# A nanobody against a Paenibacillus helix-turn-helix protein

A glutamate stood out at this site, on a loop just past a helix bearing valine, leucine and tryptophan side chains. It belonged to the target, a PhBC6A51 family helix-turn-helix protein from Paenibacillus, and the starting binder, a 123-residue nanobody, reached it with CDR2, CDR3 and the framework.

Target sequence: MSRQRKVLEAQLTPQQQRAAQLFVLNEWGELLGAEGKKKTMQELADEIGIARSTLFEWKSQEHFAAYVNYLSERNLDAMRSEAYIQLMRLIRGGANGIPSVKALDLFFRRYGLLTDRTVVEDMRLEIS

Starting nanobody: QVQLVESGGGLVQAGGSLRLSCTASGRTDDIYVVAWFRQAPGKERDRVSAIYTNVDYTWYHDSVKGRFTISRDNAKNTVYLQMNSLKPEDTAVYYCAASLLLLARGPSTYNYWGQGTQVTVSS

Folding the sequences together gives this model.
């Protein structure tokens, strides 16, 4: 875990590391601006202290993209567990004991839709 | 391994102020975020505020914006929560938590927890 982080960070400057972290936080809605909206790429570049073109250049570099993916993907398994806990609470009715039909519908649609798409994609690859 | 110790809780009148402290020890180099959570009886543990170790950013739940301020003193490995204009609904056990994940929001995404400190706001 920390070994992979160290390897990825060693390929970036400290400023690039901060840029990647701010970019990921913005993409996942943590850096909401005055209107409760994601920051634009210009606003983000200004916060980092670089030109907007530099930010886009960095986003296209392999080492920078790998670190951005690491920051996002490493959280997905932990966030998946939290999402299940919160979804189950909504399905069980939370504090007031009334189950959410919406949460049940979202649960079954997401699971079934991913399963259906995966099966169709695999069948197409096998026919090729 | 990281240990977190909270202090500064107590009883205060509505409109008053408290400052909570969270001192970290151990291997803190890999921490991305330190947050304060609170839990009132019968309620979920909710994130109140967060401070990020590698970027100059702080986050606040809407219910505390403008009243609470999170800050850090890196020399002391301490994070503070300044709580002003306290209301009875702020009454809860407050927990300091730290995460190895940048995108940690819910309690299950935090790796290390303090013991909690009681804050009680009387009318």
């Amino acid at each position: 875990m920390s070994r992979q982080r160290k390897v990825l960070e060693a390929q970036l400057t400290p400023q690039q590391q901060r840029a990647a972290q701010l970019f990921v936080l913005n993409e996942w809605g943590e850096l909401l601006g005055a209107e409760g909206k994601k920051k634009t790429m210009q606003e983000l570049a200004d916060e980092i202290g670089i030109a907007r073109s530099t930010l886009f250049e960095w986003k296209s570099q392999e080492h920078f993209a790998a670190y951005v993916n690491y920051l996002s993907e490493r959280n997905l398994d932990a966030m998946r567990s939290e999402a299940y806990i919160q979804l189950m609470r909504l399905i069980r009715g939370g504090a007031n004991g009334i189950p959410s039909v919406k949460a049940l519908d979202l649960f079954f649609r997401r699971y079934g839709l991913l399963t259906d798409r995966t099966v169709v994609e695999d069948m197409r690859l096998e026919i090729s | 391994q990281v240990q977190l110790v909270e202090s500064g809780g107590g009883l205060v009148q509505a409109g008053g102020s408290l400052r909570l402290s969270c001192t970290a020890s151990g291997r803190t180099d890999d921490i991305y975020v330190v947050a304060w959570f609170r839990q009132a009886p019968g309620k979920e543990r909710d994130r109140v505020s967060a401070i990020y170790t590698n970027v100059d950013y702080t986050w606040y739940h809407d219910s505390v914006k403008g009243r609470f301020t999170i800050s850090r003193d890196n020399a002391k490995n301490t994070v503070y929560l300044q709580m002003n204009s306290l209301k009875p609904e702020d009454t809860a056990v407050y927990y300091c938590a730290a995460s190895l994940l940048l995108l940690a929001r819910g309690p299950s995404t935090y790796n290390y927890w303090g013991q909690g400190t009681q804050v009680t706001v009387s009318s």

All structures and outcomes here were computed, and binding was never measured. Numbering runs sequentially along each chain and follows no antibody scheme. Every mutant carried changes to the nanobody and was compared with its parent, the best design up to that point.

## Contacts with target R5, R18 and R74

V55W with L100W was expected to reduce affinity. In CDR2, W55 lay against target R18 and L22 as valine had, while in CDR3, W100 rested on target R74, which leucine had only grazed. Binder Y57 lost its packing against target E30. Neither change was kept.

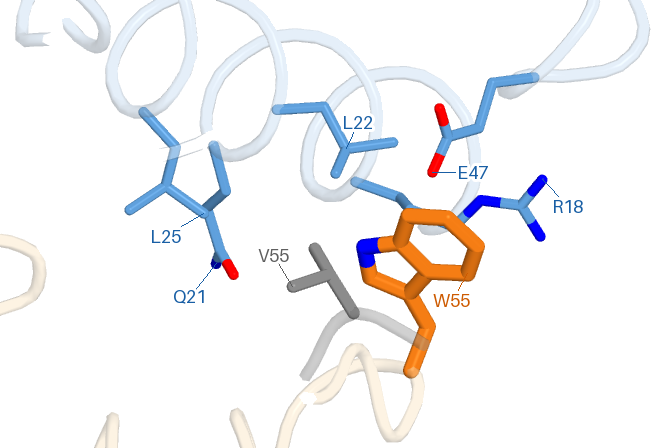
V55W near target R18 and L22, with the old side chain in gray, the new one in orange and target residues in blue. These views use one predicted model apiece and draw its polar contacts as dashes; only those that persist from model to model count as bonds in the text.

Predicted affinity decreased with Y32A and G106S. Y32 in CDR1 had hydrogen-bonded to target R5 and lain against R5, Q21 and L71, whereas alanine made no lasting contact. Binder position 106 had no stable contact either way, so the missing ring was the likelier cause.

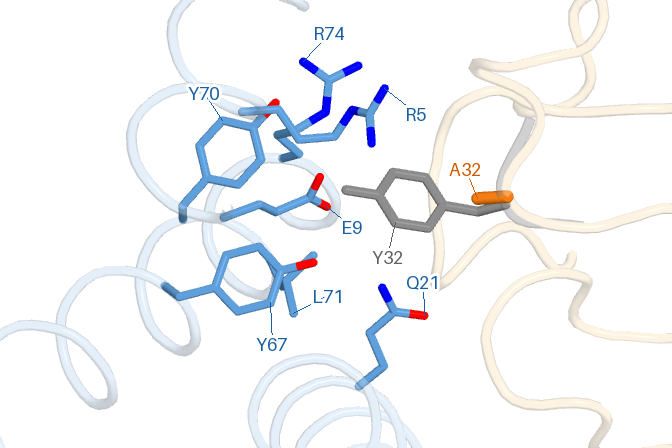
Y32A beside target R5, Q21 and L71.

Pairing L100W with T109L left predicted affinity about the same, and the parent stayed. Binder W100 again met target R74, and L109 took over threonine's contact with target M79. Since W100 was tolerated here, V55W had probably caused the earlier decrease.

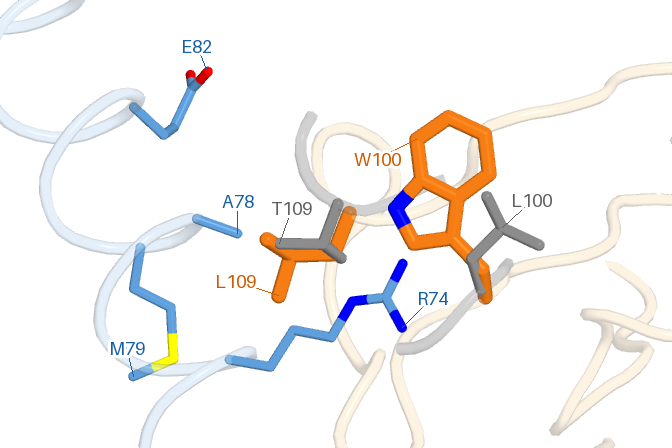
T109L and L100W with target R74, A78, M79 and E82.

## Around the target's E30 loop

Y52R plus T109I lowered predicted affinity sharply. Y52 in CDR2 had covered target L25 and E30 and hydrogen-bonded to the glutamate. Arginine formed a salt bridge to E30 but gave up L25, and framework R47 lost its own bridge, suggesting that a charge pair could not stand in for the ring. Binder I109 also lost target M79 and only brushed A78.

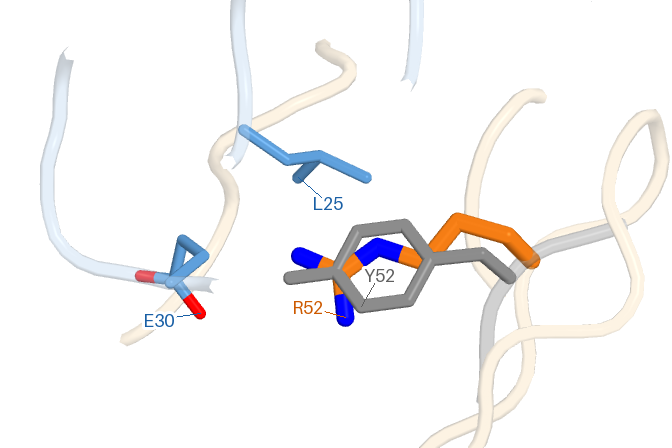
Y52R next to target L25 and E30.

The L100D and R105I mutant was expected to bind about as well as the parent, which was retained. Binder D100 gained a salt bridge and a backbone hydrogen bond to target R74. I105 exchanged arginine's bonds to target E30 and the W28 backbone for nonpolar contact with target L31 and L32. Neighboring contacts shifted too, and gains and losses may have cancelled.

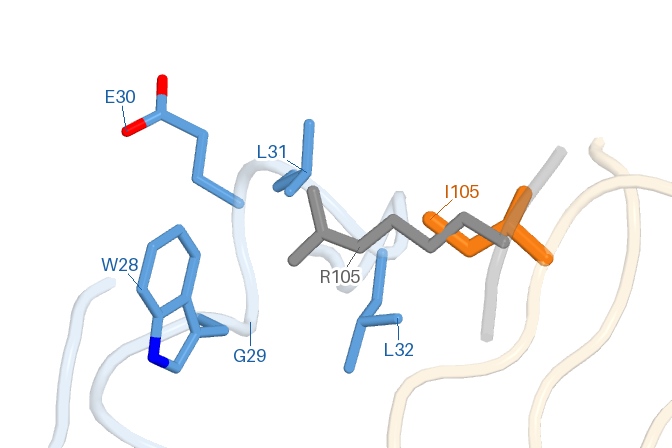
R105I along target residues W28 to L32.

With Y57V and L101F, predicted affinity increased. V57 in CDR2 still touched target L31 but lost tyrosine's contacts with E30, while F101 in CDR3 met target R74 and N75 just as leucine had. Binder L103 gained target S72 and lost L25. These contacts did not clearly explain the gain, though a flat ring may have fitted better against the arginine. This mutant became the parent.

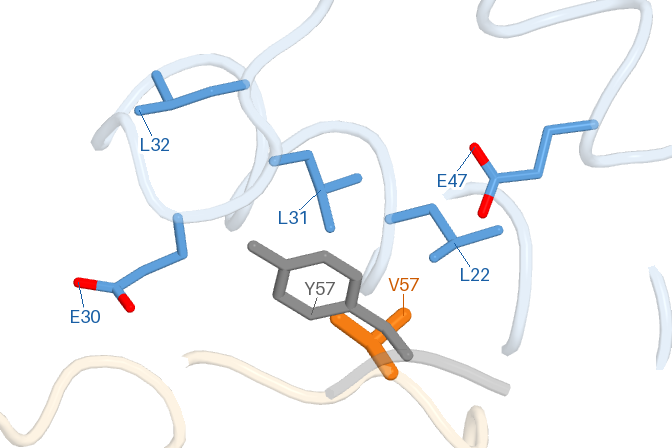
Y57V among target L22, E30, L31 and E47.

V57H together with L103W was expected to reduce affinity. Binder H57 restored a hydrogen bond to the target's E30 backbone. W103 bonded to target E30 and N75 and reached M79, but lost leucine's contacts with V24 and S72. The larger ring may have fitted poorly in leucine's place despite the added bonds. Both changes were dropped.

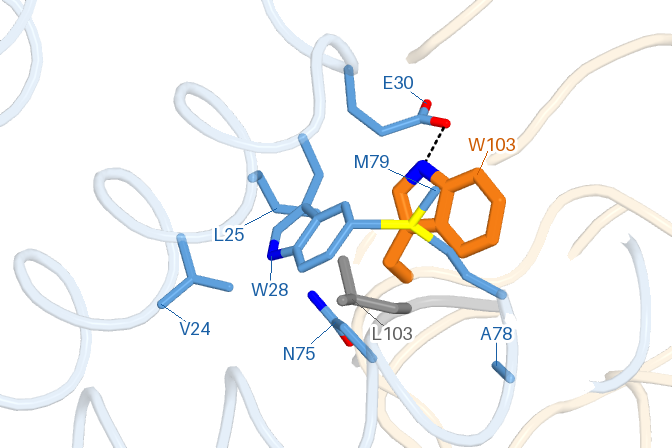
L103W with target V24, W28, E30, N75 and M79.

## CDR1 and CDR3 near target L71 and R74

L100Q and T109N made little difference to predicted affinity and were not kept. Neither leucine nor glutamine at binder position 100 held a lasting contact, and position 109 went from grazing target N75 and A78 to grazing R74. Both appeared to lie at the rim of the interface.

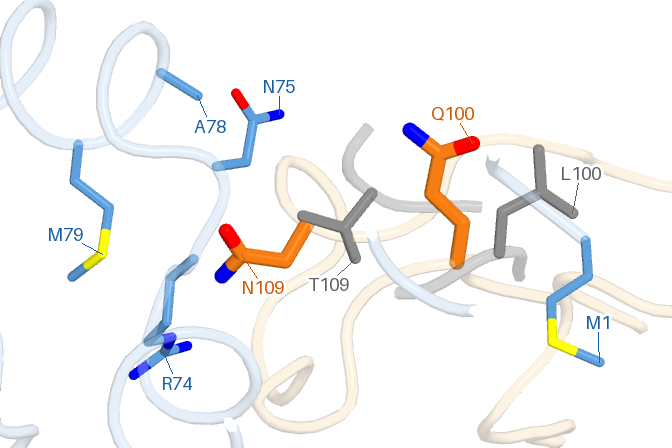
T109N and L100Q near target R74, N75 and A78.

Predicted affinity fell when Y32T was combined with L102V. Binder T32 scarcely reached target R5 and lost tyrosine's other contacts. V102 in CDR3 kept target Q21 and L71 but no longer touched V24 or L25. Both shorter side chains covered less of the target, so either could have been responsible.

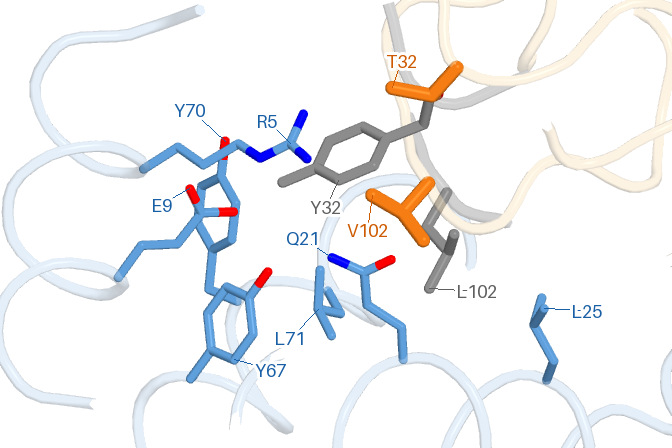
L102V and Y32T facing target R5, Q21, L25 and L71.

Y32F with T109S was expected to enhance affinity. Binder F32 gave up the hydrogen bond to target R5, yet still lay against R5, Q21 and L71 and added Y70. Nearby, binder D30 gained a hydrogen bond to target S2, while S109 only skimmed target N75. Read alongside the alanine and threonine mutants, this suggested that position 32 needed its ring but not its hydroxyl. Both changes were carried forward.

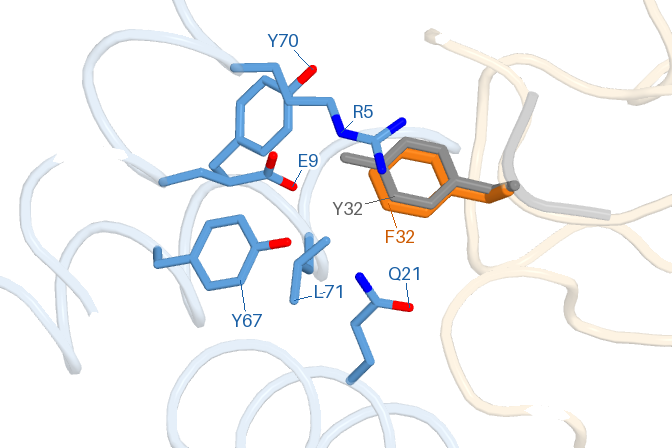
Y32F beside target R5, Q21, Y70 and L71.

## CDR2 and CDR3 across the target's helices and loops

Y52N and V55R brought a large decrease in predicted affinity. In the parent, binder Y52 had touched target L25 and bonded to E30, and V55 had sat against target R18, Q21 and L22. The mutant could not be placed reliably, so its contacts were unknown. Losing the ring and bringing a positive charge toward target R18 were both plausible causes.

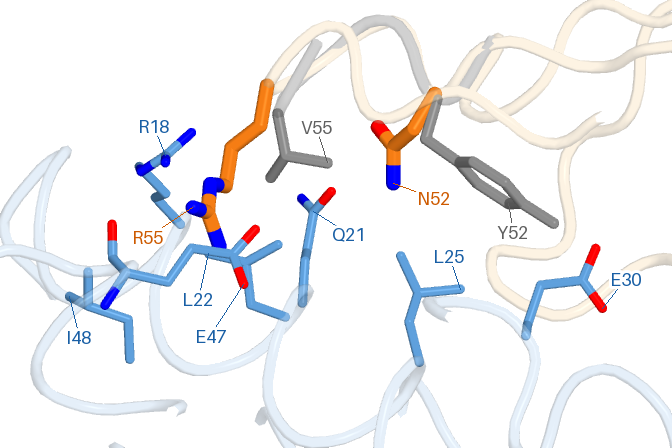
V55R and Y52N laid onto the parent's pose, near target R18, L22, L25 and E30.

For V57K with A104G, predicted affinity rose. Binder K57 kept valine's contact with target L31, added L22 and formed a salt bridge to E47, although it also approached the like-charged R18. Binder G104 made a backbone hydrogen bond to target E30, where alanine had had no stable contact, while binder R47 and Y52 lost their polar bonds to that glutamate. Lysine's reach and glycine's flexibility may both have helped, and the mutant became the parent.

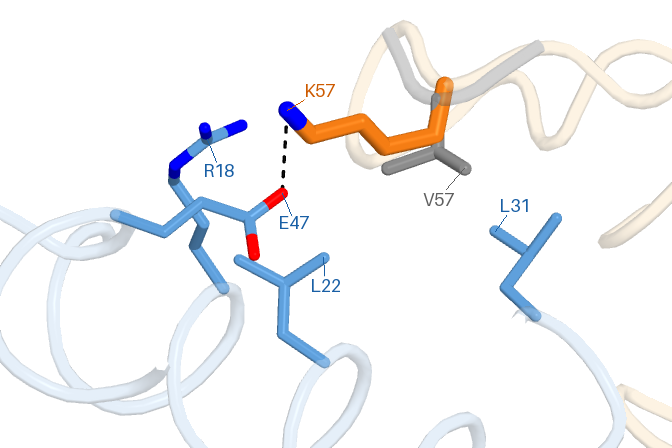
V57K among target R18, L22, L31 and E47.

The V55Y and T58W changes were expected to reduce affinity. Binder Y55 hydrogen-bonded to the target backbone at Q17 and R18 but lost valine's contact with L22, and binder N54 lost its bond to target R5. W58, like threonine, only brushed target L31. As with tryptophan earlier, position 55 may have had too little room for a ring.

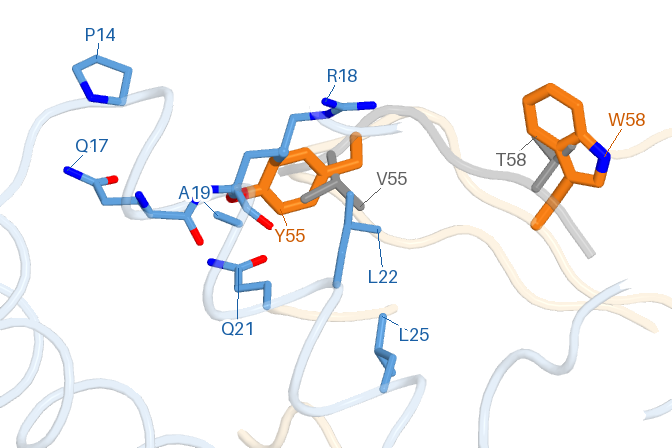
V55Y and T58W with target Q17, R18, Q21 and L22.

Y52E combined with L103E cut predicted affinity steeply. Binder Y52 had rested on target L25, E30 and L31, and L103 on a patch including target V24, L25, W28 and E30. No trustworthy arrangement of the mutant complex emerged. Two carboxylates probably suited this largely nonpolar surface poorly, especially beside the target's own glutamate.

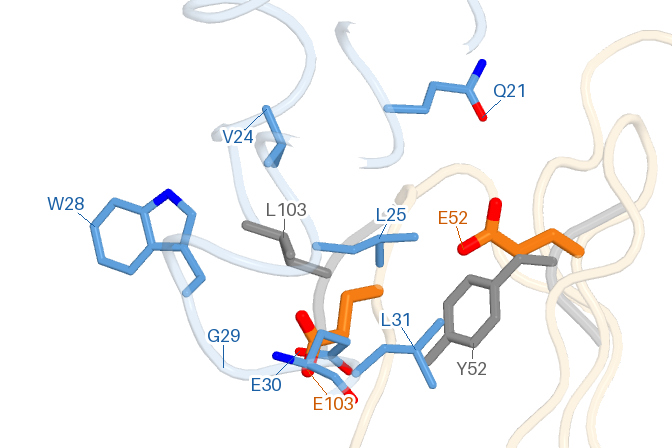
L103E and Y52E laid onto the parent's pose, near target V24, L25, W28 and E30.

With F101L and S108A, predicted affinity decreased. Binder L101 kept target R74 but lost N75, and A108 lost serine's backbone hydrogen bond to target N75 and its contact with A78. This fitted a preference for phenylalanine at position 101, although that change was never tested alone.

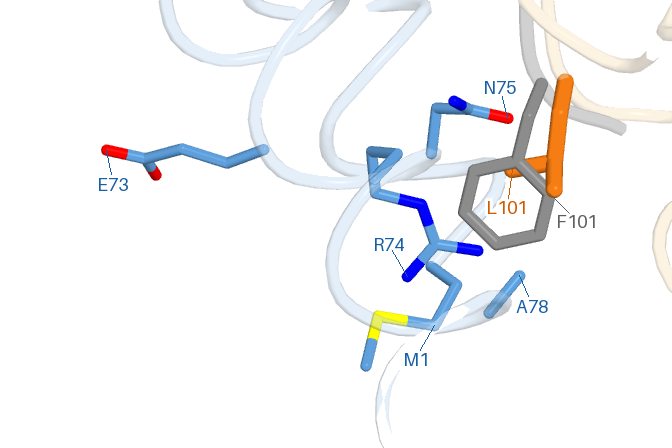
F101L beside target R74, N75 and A78.

## The whole interface

The best design was the parent left by V57K and A104G. It differed from the start by Y32F, Y57K, L101F, A104G and T109S, and its predicted affinity was far higher, with a confidently modelled interface.

Final nanobody: QVQLVESGGGLVQAGGSLRLSCTASGRTDDIFVVAWFRQAPGKERDRVSAIYTNVDKTWYHDSVKGRFTISRDNAKNTVYLQMNSLKPEDTAVYYCAASLFLLGRGPSSYNYWGQGTQVTVSS

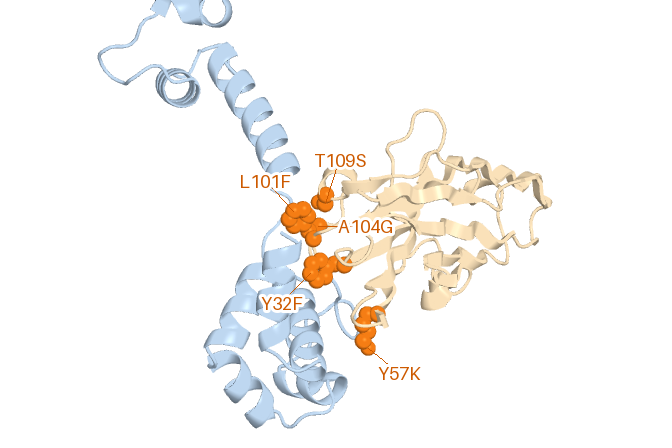
The final complex, with the target in pale blue, the binder in pale orange and side chains that differ from the start as orange spheres.

The predictions favored a binder with an aromatic and aliphatic core: F32 against target R5, Q21, Y70 and L71, Y52 over target L25 and the E30 loop, and L102 and L103 on target V24 and L25. Around it, they favored a compact valine at 55, a lysine at 57 reaching target E47, a phenylalanine at 101 on target R74 and N75, and backbone hydrogen bonds from G104 and S108. Binder positions 100 and 109 tolerated varied side chains.

Because changes came in pairs, these preferences remained inferences. The predictions argued against small side chains at binder positions 32 and 102, bulky ones at 55 and 103, and charged or small polar replacements in the core. New hydrogen bonds or salt bridges generally did not make up for lost nonpolar contact there.